Biochemist: The target is a putative acetyltransferase from Rhodobacterales: MTPPIEPGAIRPATARDAAPCAAMVNAFIDAAPWHPRVHTAEDVARHYRDTVWTQRQVWVAGDPPHGFVAIDADGCITALYADPPRAGTGTRLITHAKARHTRLRLWTHQPNTAAQAFYAAQGFTELRRTDGDNEESVPDVLLEWTR

The starting binder is a nanobody: QVQLVESGGGLVQAGGSLRLSCAASGRTSSIFAMGWFRQAPGKEREIVGAIIWSGGRTYYADSVRGRVTISRDYAQNTVYLQMNSLKPEDTAVYYCAAKGLDVTFGYSWRESMEYWGQGTQVTVSS

The two are predicted to dock like this:
């Protein structure tokens, strides 16, 4: 297999990035055995088309994007995706977010051990867990990074 | 922006029933789920239940399971909480809340809610 495509410069997302970003999310949902399909793929695509870049800070890697990060006004990472995973794109995106924030938080599912390992390596620490008090009904964990 | 307005609170006898309503207005196309929370004096705000807007899938907290039903009216952008067999410990301010689609997995119902109503008081007398 060829090496992953080198991430391009990280840039602010625009509306044209909506479809490829939504596609990354839907692919993750469909591939993760522990993740139920709560919202249809069409609803996810509509959310990205109509809402995400108007209500989040979104940066993308590549054109077309092969990774992105979305952050709300409270410093909560609402999405972080890279395709392929573990090719350095996630690290570049999180480093970009860290340069712009003094504190970042996120929720991730406890079965998603790869994400938890990634965030631990990025200096995030666990604040608390829940038993699945969320729309997926999957146990989750709140992680935090501070500068 | 989304605004949420609760109604239907009041005083009710133990064993009675009450129906709360929450009307959403503004950019309601950004709503992907709605829920009901309650907060008794000196307690943390806790979820009562929630509904996924598109498919109607519901979630109920264990403390109220079997006694409440959440439903929705698409035409009026309204969610309802039907509460039956009310107990004095159900006394609280009840809040309607709404959220968009969160694609970071693991958000708790409480942490993910983006819009909150002003609350409506429910008092259950013994």
């Amino acid at each position: 297999m060829t090496p992953p495509i080198e991430p391009g410069a990280i840039r602010p997302a625009t509306a044209r990035d909506a479809a490829p970003c939504a596609a990354m999310v839907n692919a993750f949902i469909d591939a993760a055995p522990w993740h139920p399909r709560v919202h249809t793929a069409e609803d996810v695509a509509r959310h990205y088309r109509d809402t995400v870049w108007t209500q989040r800070q979104v940066w993308v890697a590549g054109d077309p994007p092969h990774g992105f990060v979305a952050i709300d006004a409270d410093g909560c990472i609402t999405a972080l995706y890279a395709d392929p995973p573990r090719a350095g794109t996630g690290t570049r995106l999180i480093t970009h977010a860290k340069a712009r924030h003094t504190r970042l938080r996120l929720w991730t599912h406890q079965p998603n051990t790869a994400a938890q390992a990634f965030y631990a390596a990025q200096g995030f620490t666990e604040l608390r867990r829940t038993d699945g008090d969320n729309e997926e009904s999957v146990p989750d964990v709140l992680l935090e990074w501070t500068r | 922006q989304v605004q949420l307005v609760e109604s239907g609170g009041g005083l009710v006898q133990a064993g009675g029933s009450l129906r709360l309503s929450c009307a959403a207005s503004g950019r309601t196309s950004s709503i992907f789920a709605m829920g009901w929370f309650r907060q008794a004096p000196g307690k943390e705000r806790e979820i009562v239940g929630a509904i996924i807007w598109s498919g109607g899938r519901t979630y109920y907290a264990d403390s109220v399971r079997g006694r409440v039903t959440i439903s929705r009216d698409y035409a009026q952008n309204t969610v309802y909480l039907q509460m039956n067999s009310l107990k004095p410990e159900d006394t609280a301010v009840y809040y309607c809340a709404a959220k968009g689609l969160d694609v970071t997995f693991g958000y708790s119902w409480r942490e993910s809610m983006e819009y909150w109503g002003q609350g409506t008081q429910v008092t259950v007398s013994s």

How does it sit?

Structural biologist: Numbering each chain sequentially, CDR1 and CDR2 meet the target around H39, D43 and R46. CDR3 reaches target V25, T78 and W107, follows the D133 to E135 loop, and forms salt bridges with R128 and E135. All structures and binding effects here are computed from modelled interfaces, not measured.

Biochemist: Round one makes T104->V and F105->Y in CDR3. T104 packs against target T78 and hydrogen-bonds to its backbone; F105 grazes target W107 to H109. Is the predicted binding an upgrade or a downgrade?

Structural biologist: A downgrade, so the start remains the parent. No reliable pose emerges. Valine removes a hydrogen-bonding hydroxyl and tyrosine adds one elsewhere; either could be responsible.

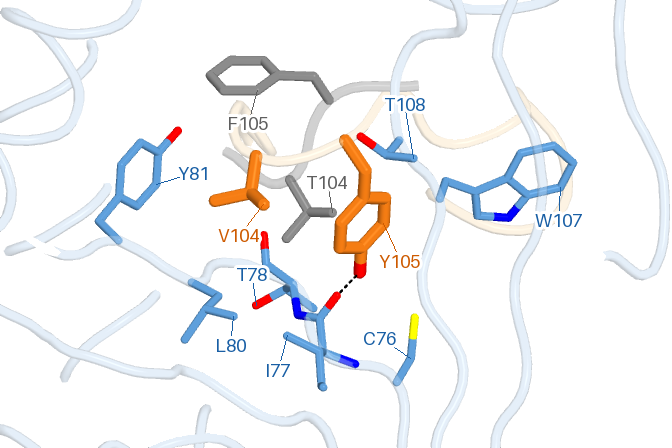
T104->V and F105->Y near target T78 and W107, with old side chains gray, new ones orange and target residues blue. Each close-up shows one of several predicted models, with close polar atoms joined by dashes; the text goes by what most predictions agree on, which may be fewer bonds.

Biochemist: Next is G106->T, where glycine skims target W107, N134 and D140. Will the binder engage more strongly in the model?

Structural biologist: No, less strongly, and we drop it. The pose becomes uncertain, perhaps because this version of the loop struggles to accommodate a branched side chain.

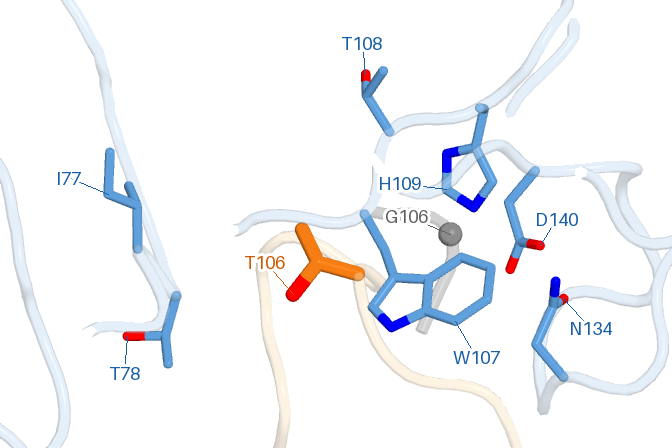
G106->T near target W107, N134 and D140.

Biochemist: In CDR1, A33 has only slight contact with target E135. Is A33->V expected to increase affinity?

Structural biologist: Yes, and it becomes the parent. Valine just brushes target H39 and E135, while binder F32 loses its packing on H39 and I52 on E135. These contacts don't explain the gain.

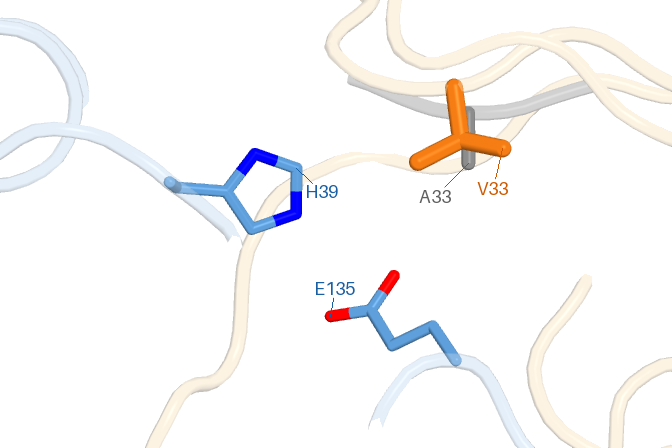
A33->V beside target H39 and E135.

Biochemist: Now G106->T comes with Y107->R. In this parent, G106's backbone hydrogen-bonds to target D140, and Y107 rests against target C76 and W107. Upgrade or downgrade?

Structural biologist: A predicted upgrade, and both are kept. T106 packs against target E135 and hydrogen-bonds to E136; R107 retains the tryptophan contact. Arginine may suit these acidic surroundings. Since threonine alone hurt earlier, its effect seems to depend on R107, V33 or both.

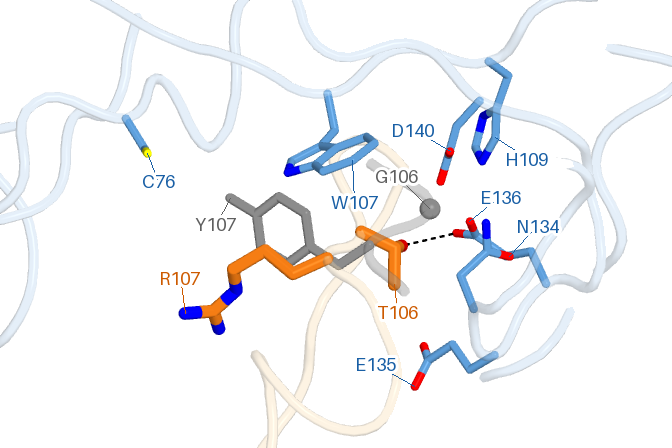
G106->T and Y107->R near target W107, E135 and E136.

Biochemist: What about D102->R with R107->M? D102 is marginally in touch with target E135, and R107 lies against target W107. Is stronger engagement predicted?

Structural biologist: No, far weaker, so the parent stays. The model finds no convincing pose. Reversing one charge and removing another may unsettle CDR3, but the effects can't be separated.

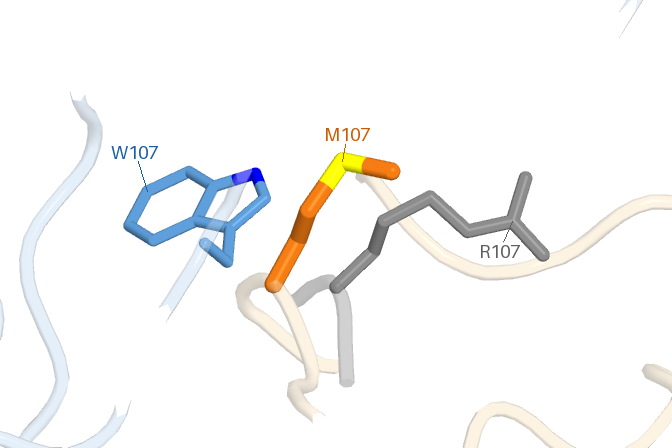
R107->M beside target W107.

Biochemist: Then F32->W and, in CDR2, Y59->Q. F32 lies against target D43, R46 and H47; Y59 hardly reaches S137. Should we expect higher affinity?

Structural biologist: No, a large decrease is expected, and neither is kept. Q59 hydrogen-bonds to the target's E135 backbone and S137, and binder R107 gains a salt bridge to D72. But W32 loses H47, binder S29 loses its bond to R46, and L101 leaves V44. Disturbing that helix contact may outweigh the additions.

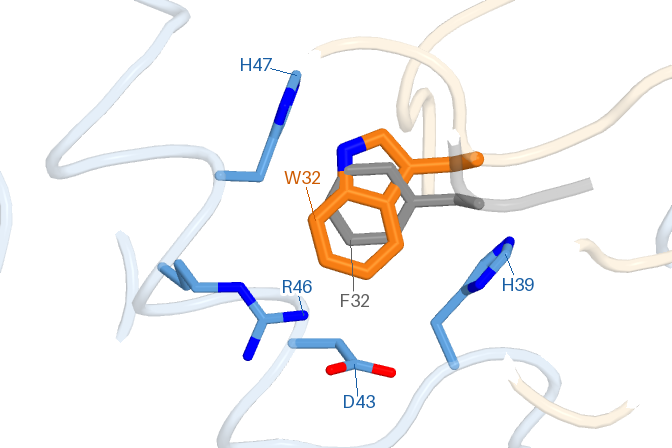
F32->W beside target D43, R46 and H47.

Biochemist: Round seven pairs S29->N with L101->T. S29's backbone hydrogen-bonds to target R46, and L101 nestles among target H39, D43, V44 and H47. Upgrade or downgrade?

Structural biologist: A downgrade, by prediction, so the parent stands. N29 preserves the backbone bond, whereas T101 reaches only the histidines. The shorter, more polar threonine is the likelier cause, though it isn't isolated.

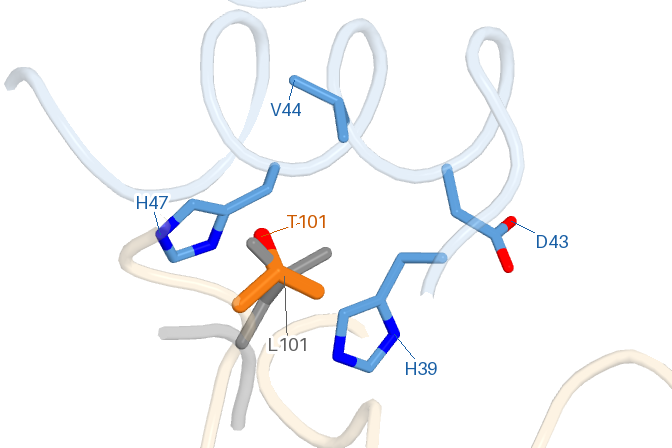
L101->T among target H39, D43, V44 and H47.

Biochemist: Binder V103 sits against target V25 and I29. Will V103->G tighten the modelled binding?

Structural biologist: No, it weakens it, and valine stays. Glycine merely skims target H47 and T78, and binder L101 loses D43. Valine probably covers a hydrophobic patch and steadies its neighbours.

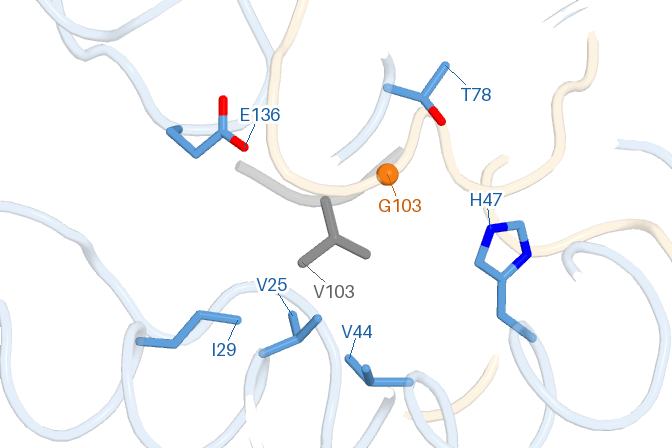
V103->G near target V25, I29, H47 and T78.

Biochemist: Next, T104->W with W109->N. T104 now contacts target F28, I29 and H35 and hydrogen-bonds to Y81. W109 lies along target D133 to E135, hydrogen-bonding to that backbone. Is an affinity increase expected?

Structural biologist: No, a large decrease, and both are discarded. There is no dependable pose. Tryptophan may crowd position 104, or asparagine may give up too much packing at 109.

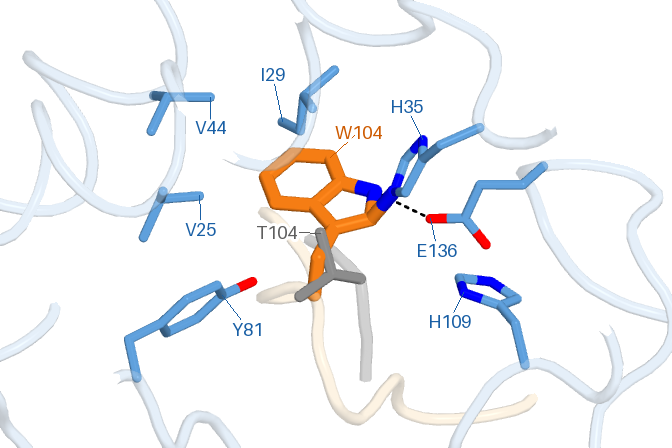
T104->W near target I29, H35 and Y81.

Biochemist: Binder K99 forms a salt bridge with target E135. Is K99->L an upgrade or a downgrade?

Structural biologist: A large predicted downgrade, so lysine stays. The model cannot place the binder with confidence. Leucine offers the carboxylate no partner, which suggests that this charge pair anchors the loop.

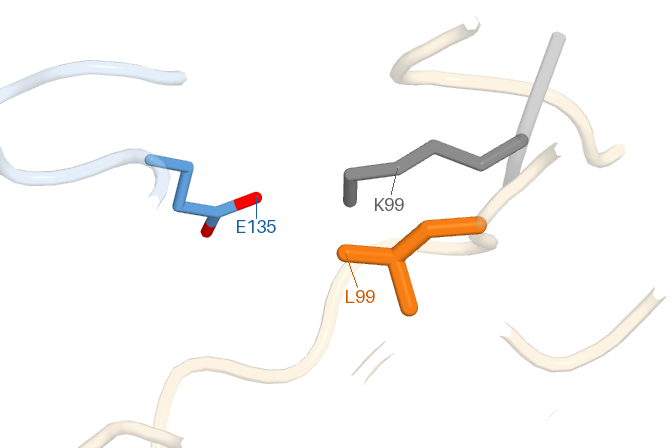
K99->L beside target E135.

Biochemist: Now T104->G, removing the side chain that meets target F28, I29, H35 and Y81. Does the model show stronger engagement?

Structural biologist: Yes, and this is the new parent. G104's backbone hydrogen-bonds to target E136. Binder D102 gains a backbone bond to E135, although that brings like charges close. Glycine's flexibility probably lets the loop settle better.

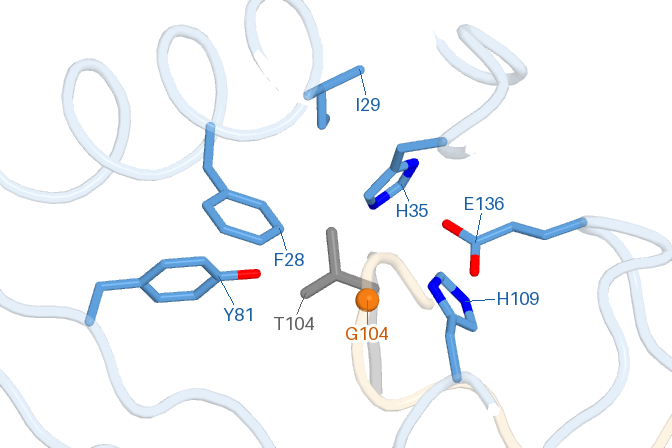
T104->G near target H35, Y81 and E136.

Biochemist: Then G104->R and S108->T. G104 has that bond to target E136, while S108 lightly touches D133 and N134. Is affinity expected to rise?

Structural biologist: No, it is expected to fall sharply; the parent stands. The pose shifts. T108 packs against target D133, but R104 finds no stable partner, binder D102 leaves E135, and V103 leaves I29. That fits a preference for glycine at 104, though threonine could contribute.

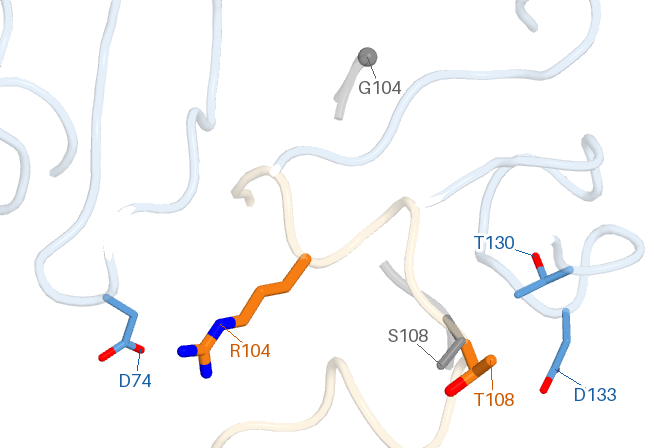
G104->R and S108->T with target D74, T130 and D133, the old binder overlaid on the new pose.

Biochemist: What of F32->A, trimming the ring that lies against target D43, R46 and H47? Upgrade or downgrade?

Structural biologist: A predicted downgrade, so phenylalanine stays. Alanine only grazes target H39, and the backbone bonds from binder S29 to R46 and D102 to E135 disappear. Given the tryptophan variant too, phenylalanine seems the best fit tried for this helix.

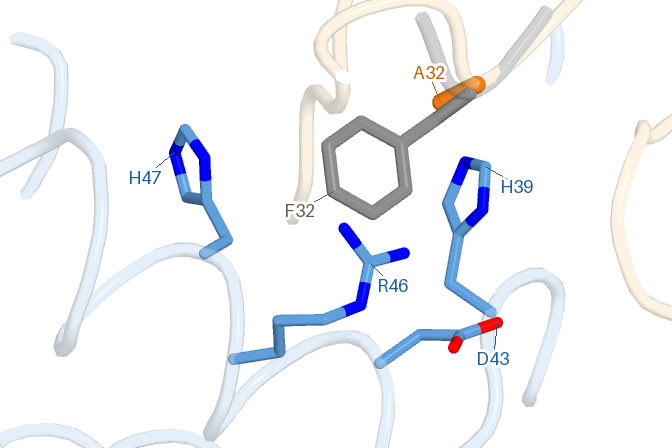
F32->A near target H39, D43, R46 and H47.

Biochemist: Binder Y59 now just brushes target D133. Will Y59->W strengthen predicted binding?

Structural biologist: No, it binds about as strongly in the model, and the parent is unchanged. Tryptophan only skims target D133 and S137, so this position probably lies too far out for a larger ring to help.

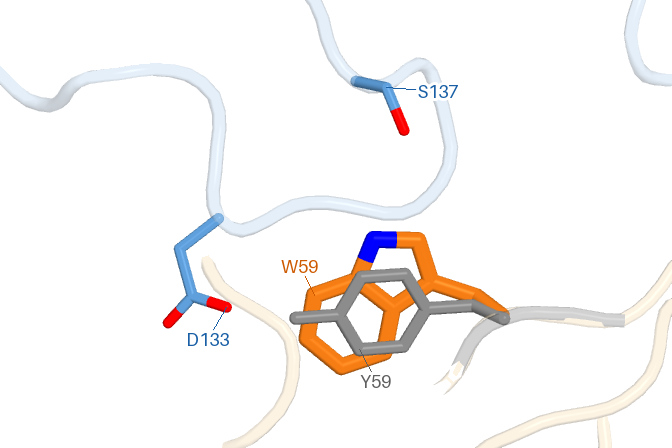
Y59->W near target D133 and S137.

Biochemist: Next come S29->L and L101->F. Their backbones hydrogen-bond to target R46 and H47 respectively, and L101 packs among H39, D43, V44 and H47. Is higher affinity expected?

Structural biologist: Yes, and both carry forward. The backbone bonds persist, and F101 keeps all that packing except D43. Binder D102 swaps its closeness to target E135 for a salt bridge with R56 and packing on T78. E135 gains binder I52 but loses T106. An aromatic ring between histidines and a better charge pairing could both help, but neither mutation is isolated.

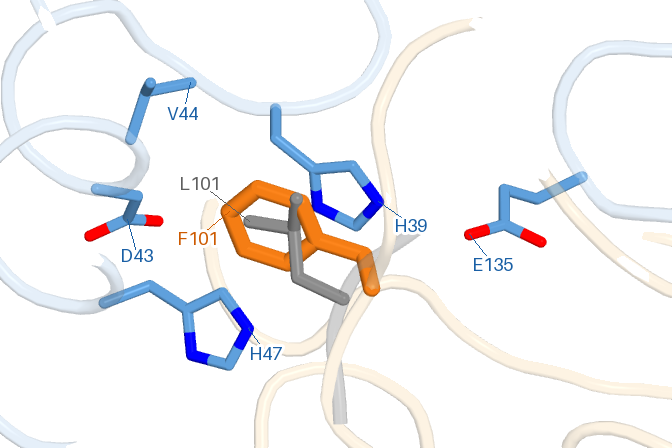
L101->F among target H39, V44 and H47.

Biochemist: Binder F105 now packs against target I77 through Y81 and L106. Is F105->S an upgrade or a downgrade?

Structural biologist: A large downgrade is predicted, and phenylalanine stays. Serine scarcely reaches target W107; binder I52 loses E135, and R107 loses a backbone bond to N134. A small polar side chain presumably leaves this largely hydrophobic site unfilled.

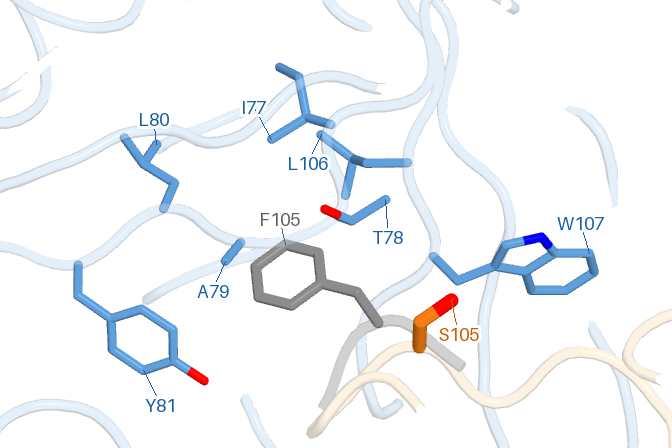
F105->S near target I77, L80, Y81, L106 and W107.

Biochemist: Which design is best overall?

Structural biologist: The one carrying S29->L, A33->V, L101->F, T104->G, G106->T and Y107->R. It has a confidently modelled interface and is predicted to bind far better than the start: QVQLVESGGGLVQAGGSLRLSCAASGRTLSIFVMGWFRQAPGKEREIVGAIIWSGGRTYYADSVRGRVTISRDYAQNTVYLQMNSLKPEDTAVYYCAAKGFDVGFTRSWRESMEYWGQGTQVTVSS

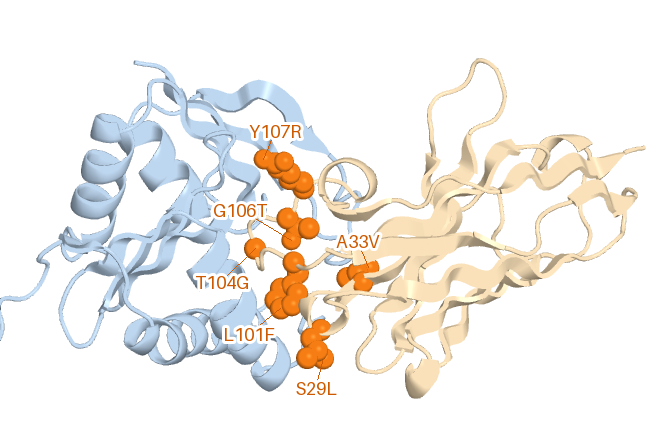
The final complex, with the target pale blue, the binder pale orange and mutated side chains as orange spheres.

Biochemist: So what does this target want from a binder?

Structural biologist: The predictions favor hydrophobic side chains at several sites: binder F105 against the target's I77 to Y81 strand, V103 against V25 and I29, and F32 and F101 along the helix bearing H47. Binder W109 covers the target's D133 to E135 loop, though it was never changed alone.

They also favor complementary charges, most clearly binder K99 with target E135. The final model also pairs binder D102 with R56, R107 with D72, and E111 with R128. Glycine is preferred at 104 and valine at 33, while threonine at 106 is favored only in the company of R107 and V33.

Avoid shrinking binder 32, 103 or 105, or replacing the charge at 99 with a hydrophobic side chain. Bulk at 104, tryptophan at 32 and a small polar residue at 101 also look unfavorable, though that evidence comes from paired mutations.